Biochemist: The target is a Staphylococcaceae type II toxin-antitoxin HicA family toxin: MDGGKMVAREKLFQKVKRNPSNVDKRLFIQLLHKFGFVLDARRGKGGHQCYYHPDFEHIPVRTVNFTKPMRKHHVLTLIRDIEEVLL

The starting nanobody, numbered sequentially rather than by an antibody scheme, is: QVQLVESGGGLVQAGGSLRLSCAASGSIFRIINMGWYRQAPGKERELVAAITSNGYTKYADSVKGRFTISRDNAKNTVYLQMNSLKPEDTAVYYCNFLVSEGGDVYGDLEWYWGKGTPVTVSS

Here is the predicted structure of the unmutated complex.
Amino acid sequence: MDGGKMVAREKLFQKVKRNPSNVDKRLFIQLLHKFGFVLDARRGKGGHQCYYHPDFEHIPVRTVNFTKPMRKHHVLTLIRDIEEVLL
Amino acid sequence: QVQLVESGGGLVQAGGSLRLSCAASGSIFRIINMGWYRQAPGKERELVAAITSNGYTKYADSVKGRFTISRDNAKNTVYLQMNSLKPEDTAVYYCNFLVSEGGDVYGDLEWYWGKGTPVTVSS
């Protein structure tokens, strides 16, 4: 709506949506933080960690495996979750 | 191009009800989120209610229990049922839609806004 005030996180998100196959761990975590998700390393197993959004309880806790490069399905899942918090 | 048209506003006595509607027309690929905002004179626009594609709803504290948002995806329409209206609800009400262009997760996001429908609640 306020196009003259598009925030940096939305610009980053649009770039990721256009190329979800080229996302590394650093960028994935940056997106999590910029959109308010919490990464919980305490539940790691075999490289898996969990993340959730404390303000949007309808979004389930997600399990993610950080690989190099990031698996595309993890990126696509995050994209859909971010869409749910853009109110 | 997408156009949003609100209807259902007007003048109503305190304690009354109104039902706002907002329909989208034009070329629409996928509507993600729909919402209602309002702006009273001298105040900033504020969220009234929003509904996501998954059916999650969010309401401003001031309208909880009195207003209900719903959507009809087949008609590309969002509704706001406003009950137990108060003079403090007087404002111009705007709908908005978050739309994804083209292919699902790959499409760019665009926000569309209606032009607004005035609601006046007299005491």

Where does it sit?

Structural biologist: Across target helices bearing E10 to R18 and K72 to E84, nearby loops including F56 and H58, and the chain's last residues, L86 and L87. All structures and binding effects here are computed, not measured. Each round is compared with the parent, the best design so far.

Biochemist: Take binder substitution V105F, in CDR3. Which is predicted to bind more strongly, variant or parent?

Structural biologist: The valine touches target L76 and I79, and its backbone hydrogen-bonds to K17. The parent appears far stronger. The variant has no reliable pose; the ring is probably too bulky.

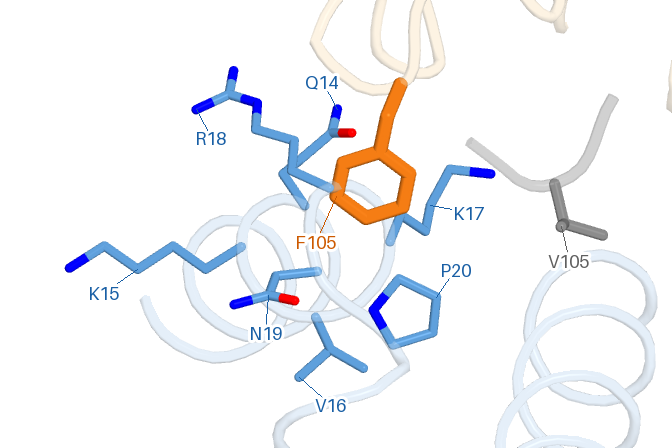
V105F (old side chain gray, new orange) overlaid on the parent's pose, near target K17 and R18 (blue). These views use one predicted model apiece and draw its polar contacts as dashes; only those that persist from model to model count as bonds in the text.

Biochemist: Might A50V, in CDR2, be expected to bind more poorly?

Structural biologist: The alanine rests against target L87. Yes, much poorer binding is expected. No dependable pose emerges, suggesting little room for a branched side chain.

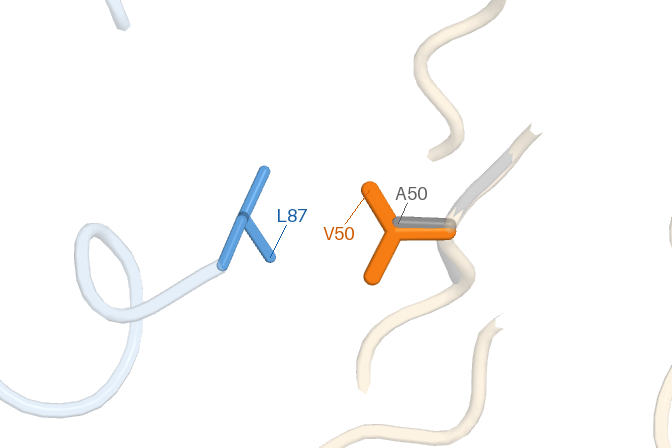
A50V overlaid on the parent's pose, beside target L87.

Biochemist: Is T52G, also in CDR2, predicted to bind more strongly?

Structural biologist: The threonine lies against target E84 and hydrogen-bonds to it. No, it appears far weaker. Its placement is uncertain, but glycine lacks the hydroxyl that suits a carboxylate.

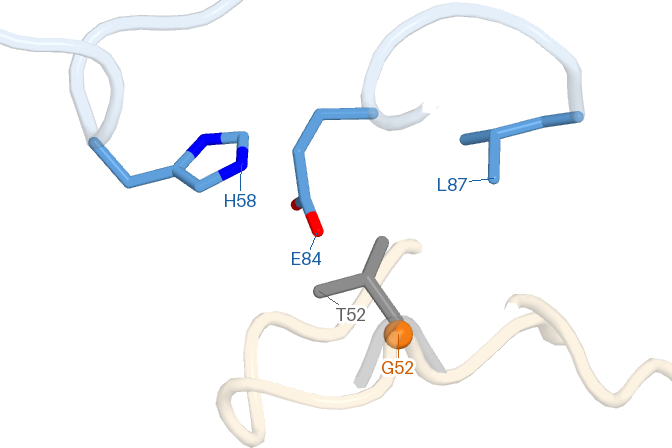
T52G overlaid on the parent's pose, near target H58, E84 and L87.

Biochemist: Is I32H with Y106I an upgrade?

Structural biologist: I32, in CDR1, touches target E83; Y106, in CDR3, stacks against P20 and hydrogen-bonds to K72. No, a large predicted downgrade. There is no trustworthy pose, and either substitution could be responsible.

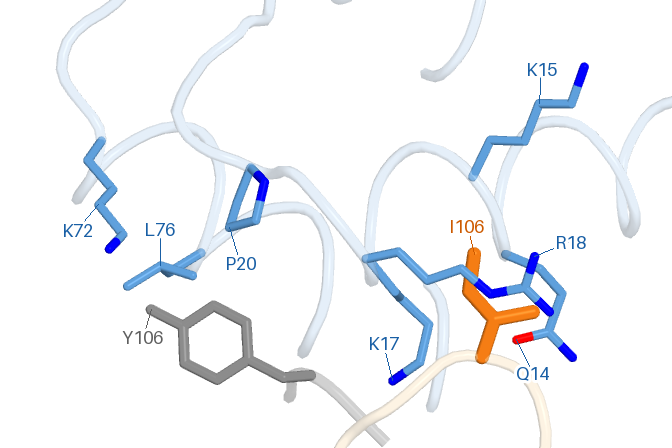
Y106I overlaid on the parent's pose, near target P20 and K72.

Biochemist: Does Y106D alone bind less well in the predictions?

Structural biologist: It replaces that same tyrosine at target P20 and K72. Yes, far less well, with no convincing pose. Aspartate could pair with lysine, but probably lacks the reach and the ring's packing surface.

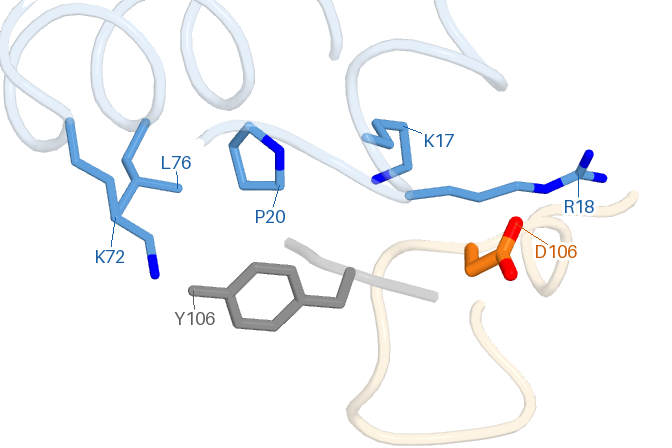
Y106D overlaid on the parent's pose, near target R18, P20 and K72.

Biochemist: Is N54R, in CDR2, harmful or helpful?

Structural biologist: The asparagine contacts and hydrogen-bonds to target E84. Helpful, by prediction, so this becomes the parent. Arginine forms salt bridges with D81 and E84, leans on H58 and hydrogen-bonds to R80's backbone. Pairing with both acids probably outweighs repulsion from nearby R62. Binder Y56 and W111 also gain hydrogen bonds, to target D55's backbone and E10 respectively.

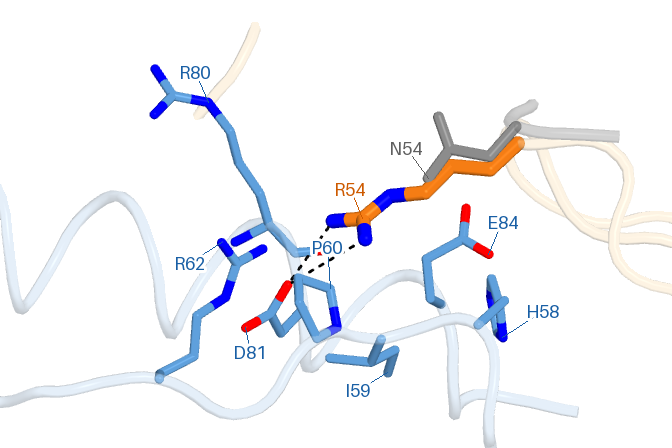
N54R among target H58, R62, R80, D81 and E84.

Biochemist: How does Y56E, in CDR2, rank against this parent?

Structural biologist: Besides that hydrogen bond, the tyrosine lies against target F56 and H58. The parent is predicted to bind much more strongly. The variant finds no clear pose, plausibly because it gives up aromatic packing and brings negative charge near target D55 and E57.

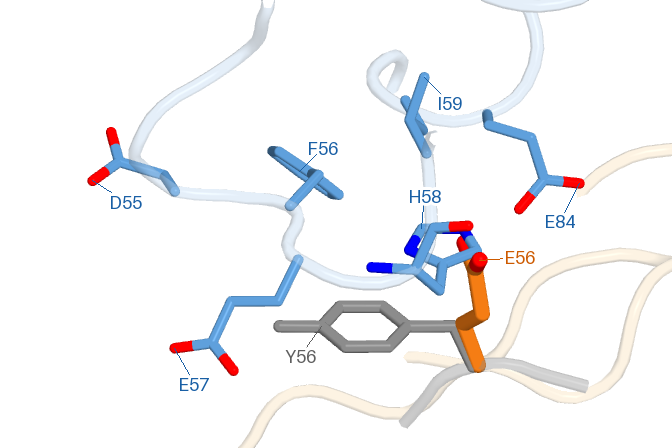
Y56E overlaid on the parent's pose, near target D55, F56, E57 and H58.

Biochemist: Might S53D with L98R bind more poorly?

Structural biologist: S53, in CDR2, hydrogen-bonds to target E84; L98, in CDR3, touches L86. Yes, far poorer binding is expected. R98 keeps L86 and gains a salt bridge with E10, but D53 puts like charge beside E84. Binder W111 loses its E10 bond and L86 contact, and N33 its bond to E83. Repulsion or crowding could explain it; neither substitution is isolated.

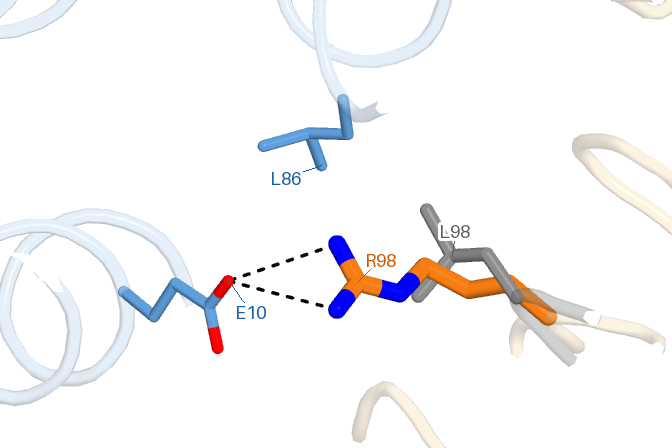
L98R with target E10 and L86.

Biochemist: Is N96M with E110Y predicted to bind more strongly?

Structural biologist: Neither CDR3 residue touches the target consistently. Yes, it appears stronger, and both substitutions enter the parent. M96 now meets target L87, while binder W111 leaves it; Y110 makes no lasting contact. Methionine plausibly suits the leucine, but the credit cannot be divided.

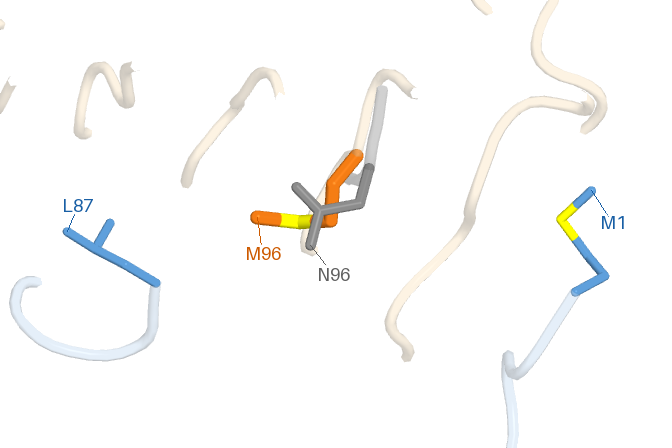
N96M with target M1 and L87.

Biochemist: Is K58H with W111R an upgrade?

Structural biologist: K58, in CDR2, now touches target F56 and L87; W111, in CDR3, lies against E10 and L86. No, a predicted downgrade. H58 of the binder keeps only L87, and R111 trades packing for a salt bridge with E10. Lost nonpolar contact may outweigh that bridge, though either substitution could be at fault.

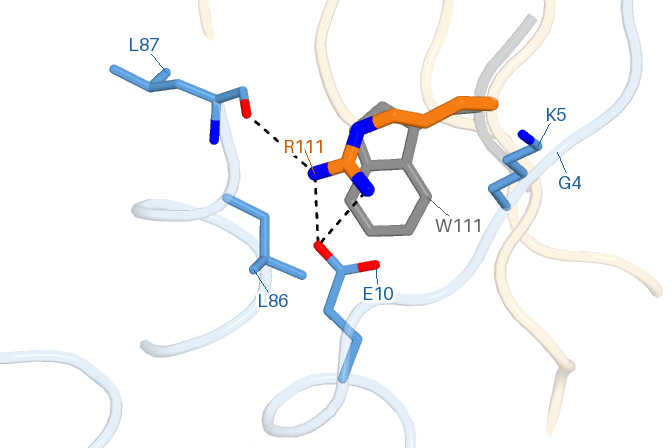
W111R near target E10, L86 and L87.

Biochemist: Does R54Y with Y56E bind less well?

Structural biologist: R54 pairs with target D81 and E84, and Y56 covers F56 and H58. Yes, it is predicted to bind far less well, with no reliable pose. Y56E alone already fared badly, so this reveals little about R54Y.

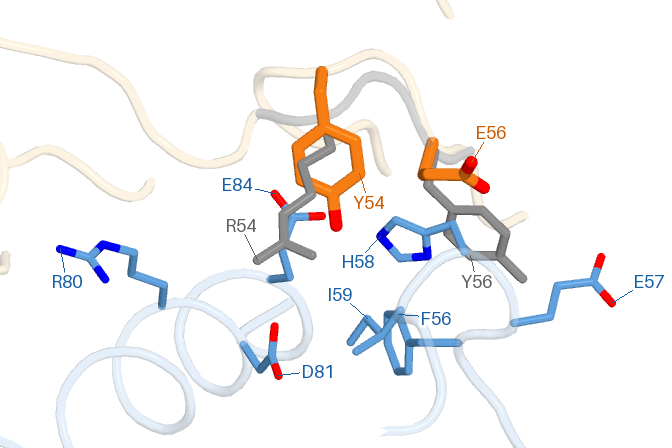
R54Y and Y56E overlaid on the parent's pose, near target F56, H58, D81 and E84.

Biochemist: Is R54Y with Y106D harmful or helpful?

Structural biologist: This replaces the same arginine and the tyrosine at target P20 and K72. Very harmful, by prediction, and the pose is unresolved. Tyrosine cannot make arginine's salt bridges, but Y106D may suffice to explain the loss.

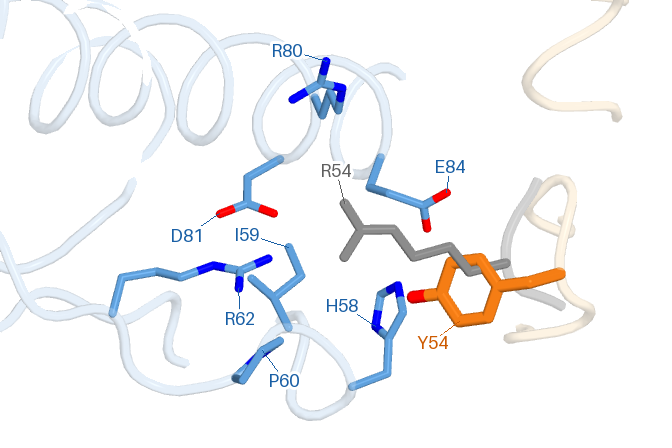
R54Y overlaid on the parent's pose, near target H58, D81 and E84.

Biochemist: Rank N33D, in CDR1, against the parent.

Structural biologist: The asparagine hydrogen-bonds to the backbone of target E83 and L86 and touches L87. The parent appears to bind far more strongly. Aspartate keeps only the L87 contact, probably because it cannot donate hydrogen bonds to carbonyls, and it adds charge near target acids.

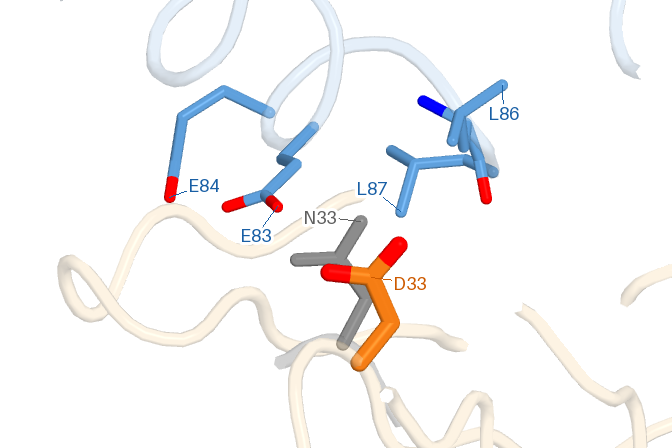
N33D beside target E83, E84, L86 and L87.

Biochemist: Might N33G bind more poorly?

Structural biologist: It removes that same amide from target E83 and L86. Yes, poorer binding is expected, though less drastically than with aspartate. Glycine only grazes L87, although binder K58 and L98 make new contacts there. It likely forfeits the same bonds without adding repulsion.

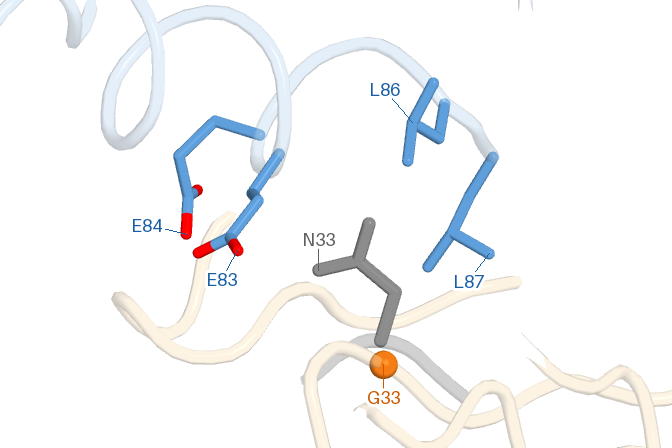
N33G beside target E83, L86 and L87.

Biochemist: Is D104N, in CDR3, predicted to bind more strongly?

Structural biologist: The aspartate only brushes target K17 and E83. No, it appears comparable, and the parent stays. Asparagine just grazes K17, so this charge probably matters little.

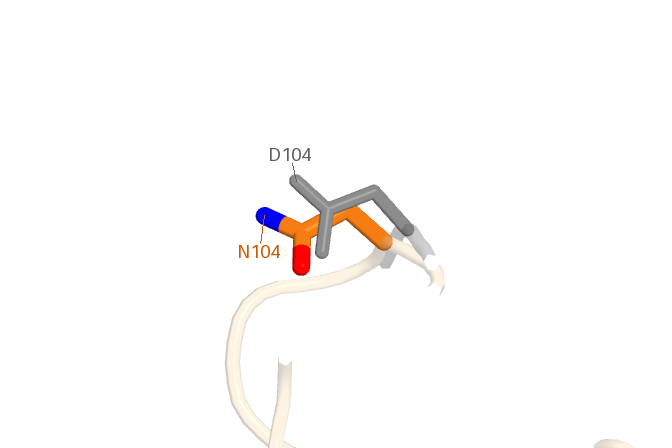
D104N, with no target residue close enough to draw.

Biochemist: Is R30S with T52N an upgrade?

Structural biologist: R30, in CDR1, forms a salt bridge with target E83, although close to positive K17; T52 hydrogen-bonds to E84. No, a steep predicted downgrade, with no dependable pose. Serine cannot keep the bridge and asparagine may fit E84 poorly, but their effects are inseparable.

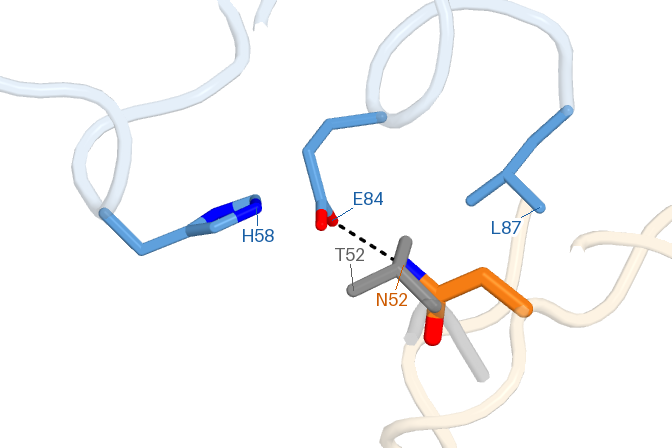
T52N near target H58, E84 and L87.

Biochemist: Does Y56T with Y106W bind less well?

Structural biologist: One tyrosine covers target F56 and H58, the other P20 and K72. Yes, far less well in the predictions. The pose shifts: T56 keeps only H58, W106 lies on K17 and R18 instead, and binder S53 loses its bonds to E84. Both sites may need tyrosine's shape, though the blame cannot be apportioned.

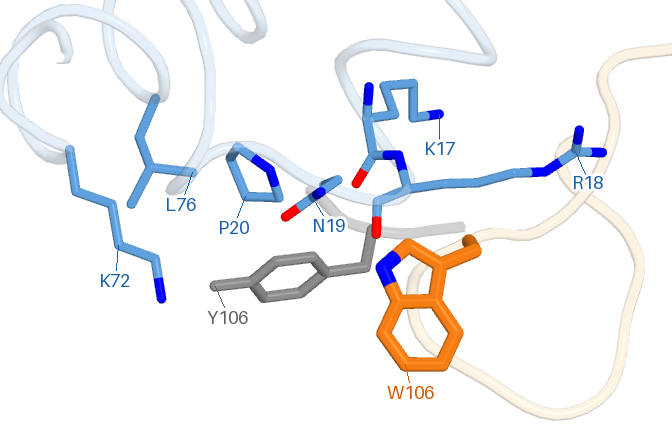
Y106W near target K17, R18, P20 and K72.

Biochemist: Which design comes out best?

Structural biologist: The one carrying N54R, N96M and E110Y, predicted to bind far better than the start, with moderate confidence in its interface: QVQLVESGGGLVQAGGSLRLSCAASGSIFRIINMGWYRQAPGKERELVAAITSRGYTKYADSVKGRFTISRDNAKNTVYLQMNSLKPEDTAVYYCMFLVSEGGDVYGDLYWYWGKGTPVTVSS

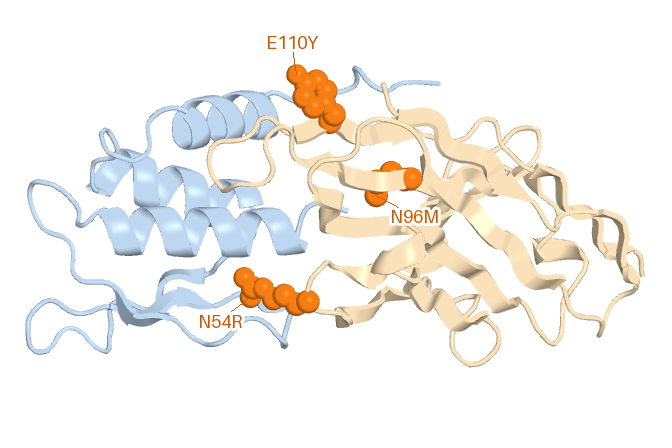
The final complex, target pale blue and binder pale orange, with changed side chains as orange spheres.

Biochemist: What does this target want from a binder?

Structural biologist: The predictions favor positive charge and hydrogen-bond donors at its acidic helix: binder R54 for target D81 and E84, T52's hydroxyl for E84, and N33's amide for the backbone of E83 and L86. They favor tyrosine at binder 56, against target F56 and H58, and at 106, against P20 and K72, with compact A50 and V105. Nonpolar contact from binder M96, L98 and W111 around target L86 and L87 also looks useful, though those positions were changed only in pairs.

They disfavor extra bulk at binder 50 or 105, glycine at 33 or 52, and acids at 33, 56, 106 and possibly 53. Neither variant that adds a salt bridge to target E10 while losing packing on L86 comes out ahead.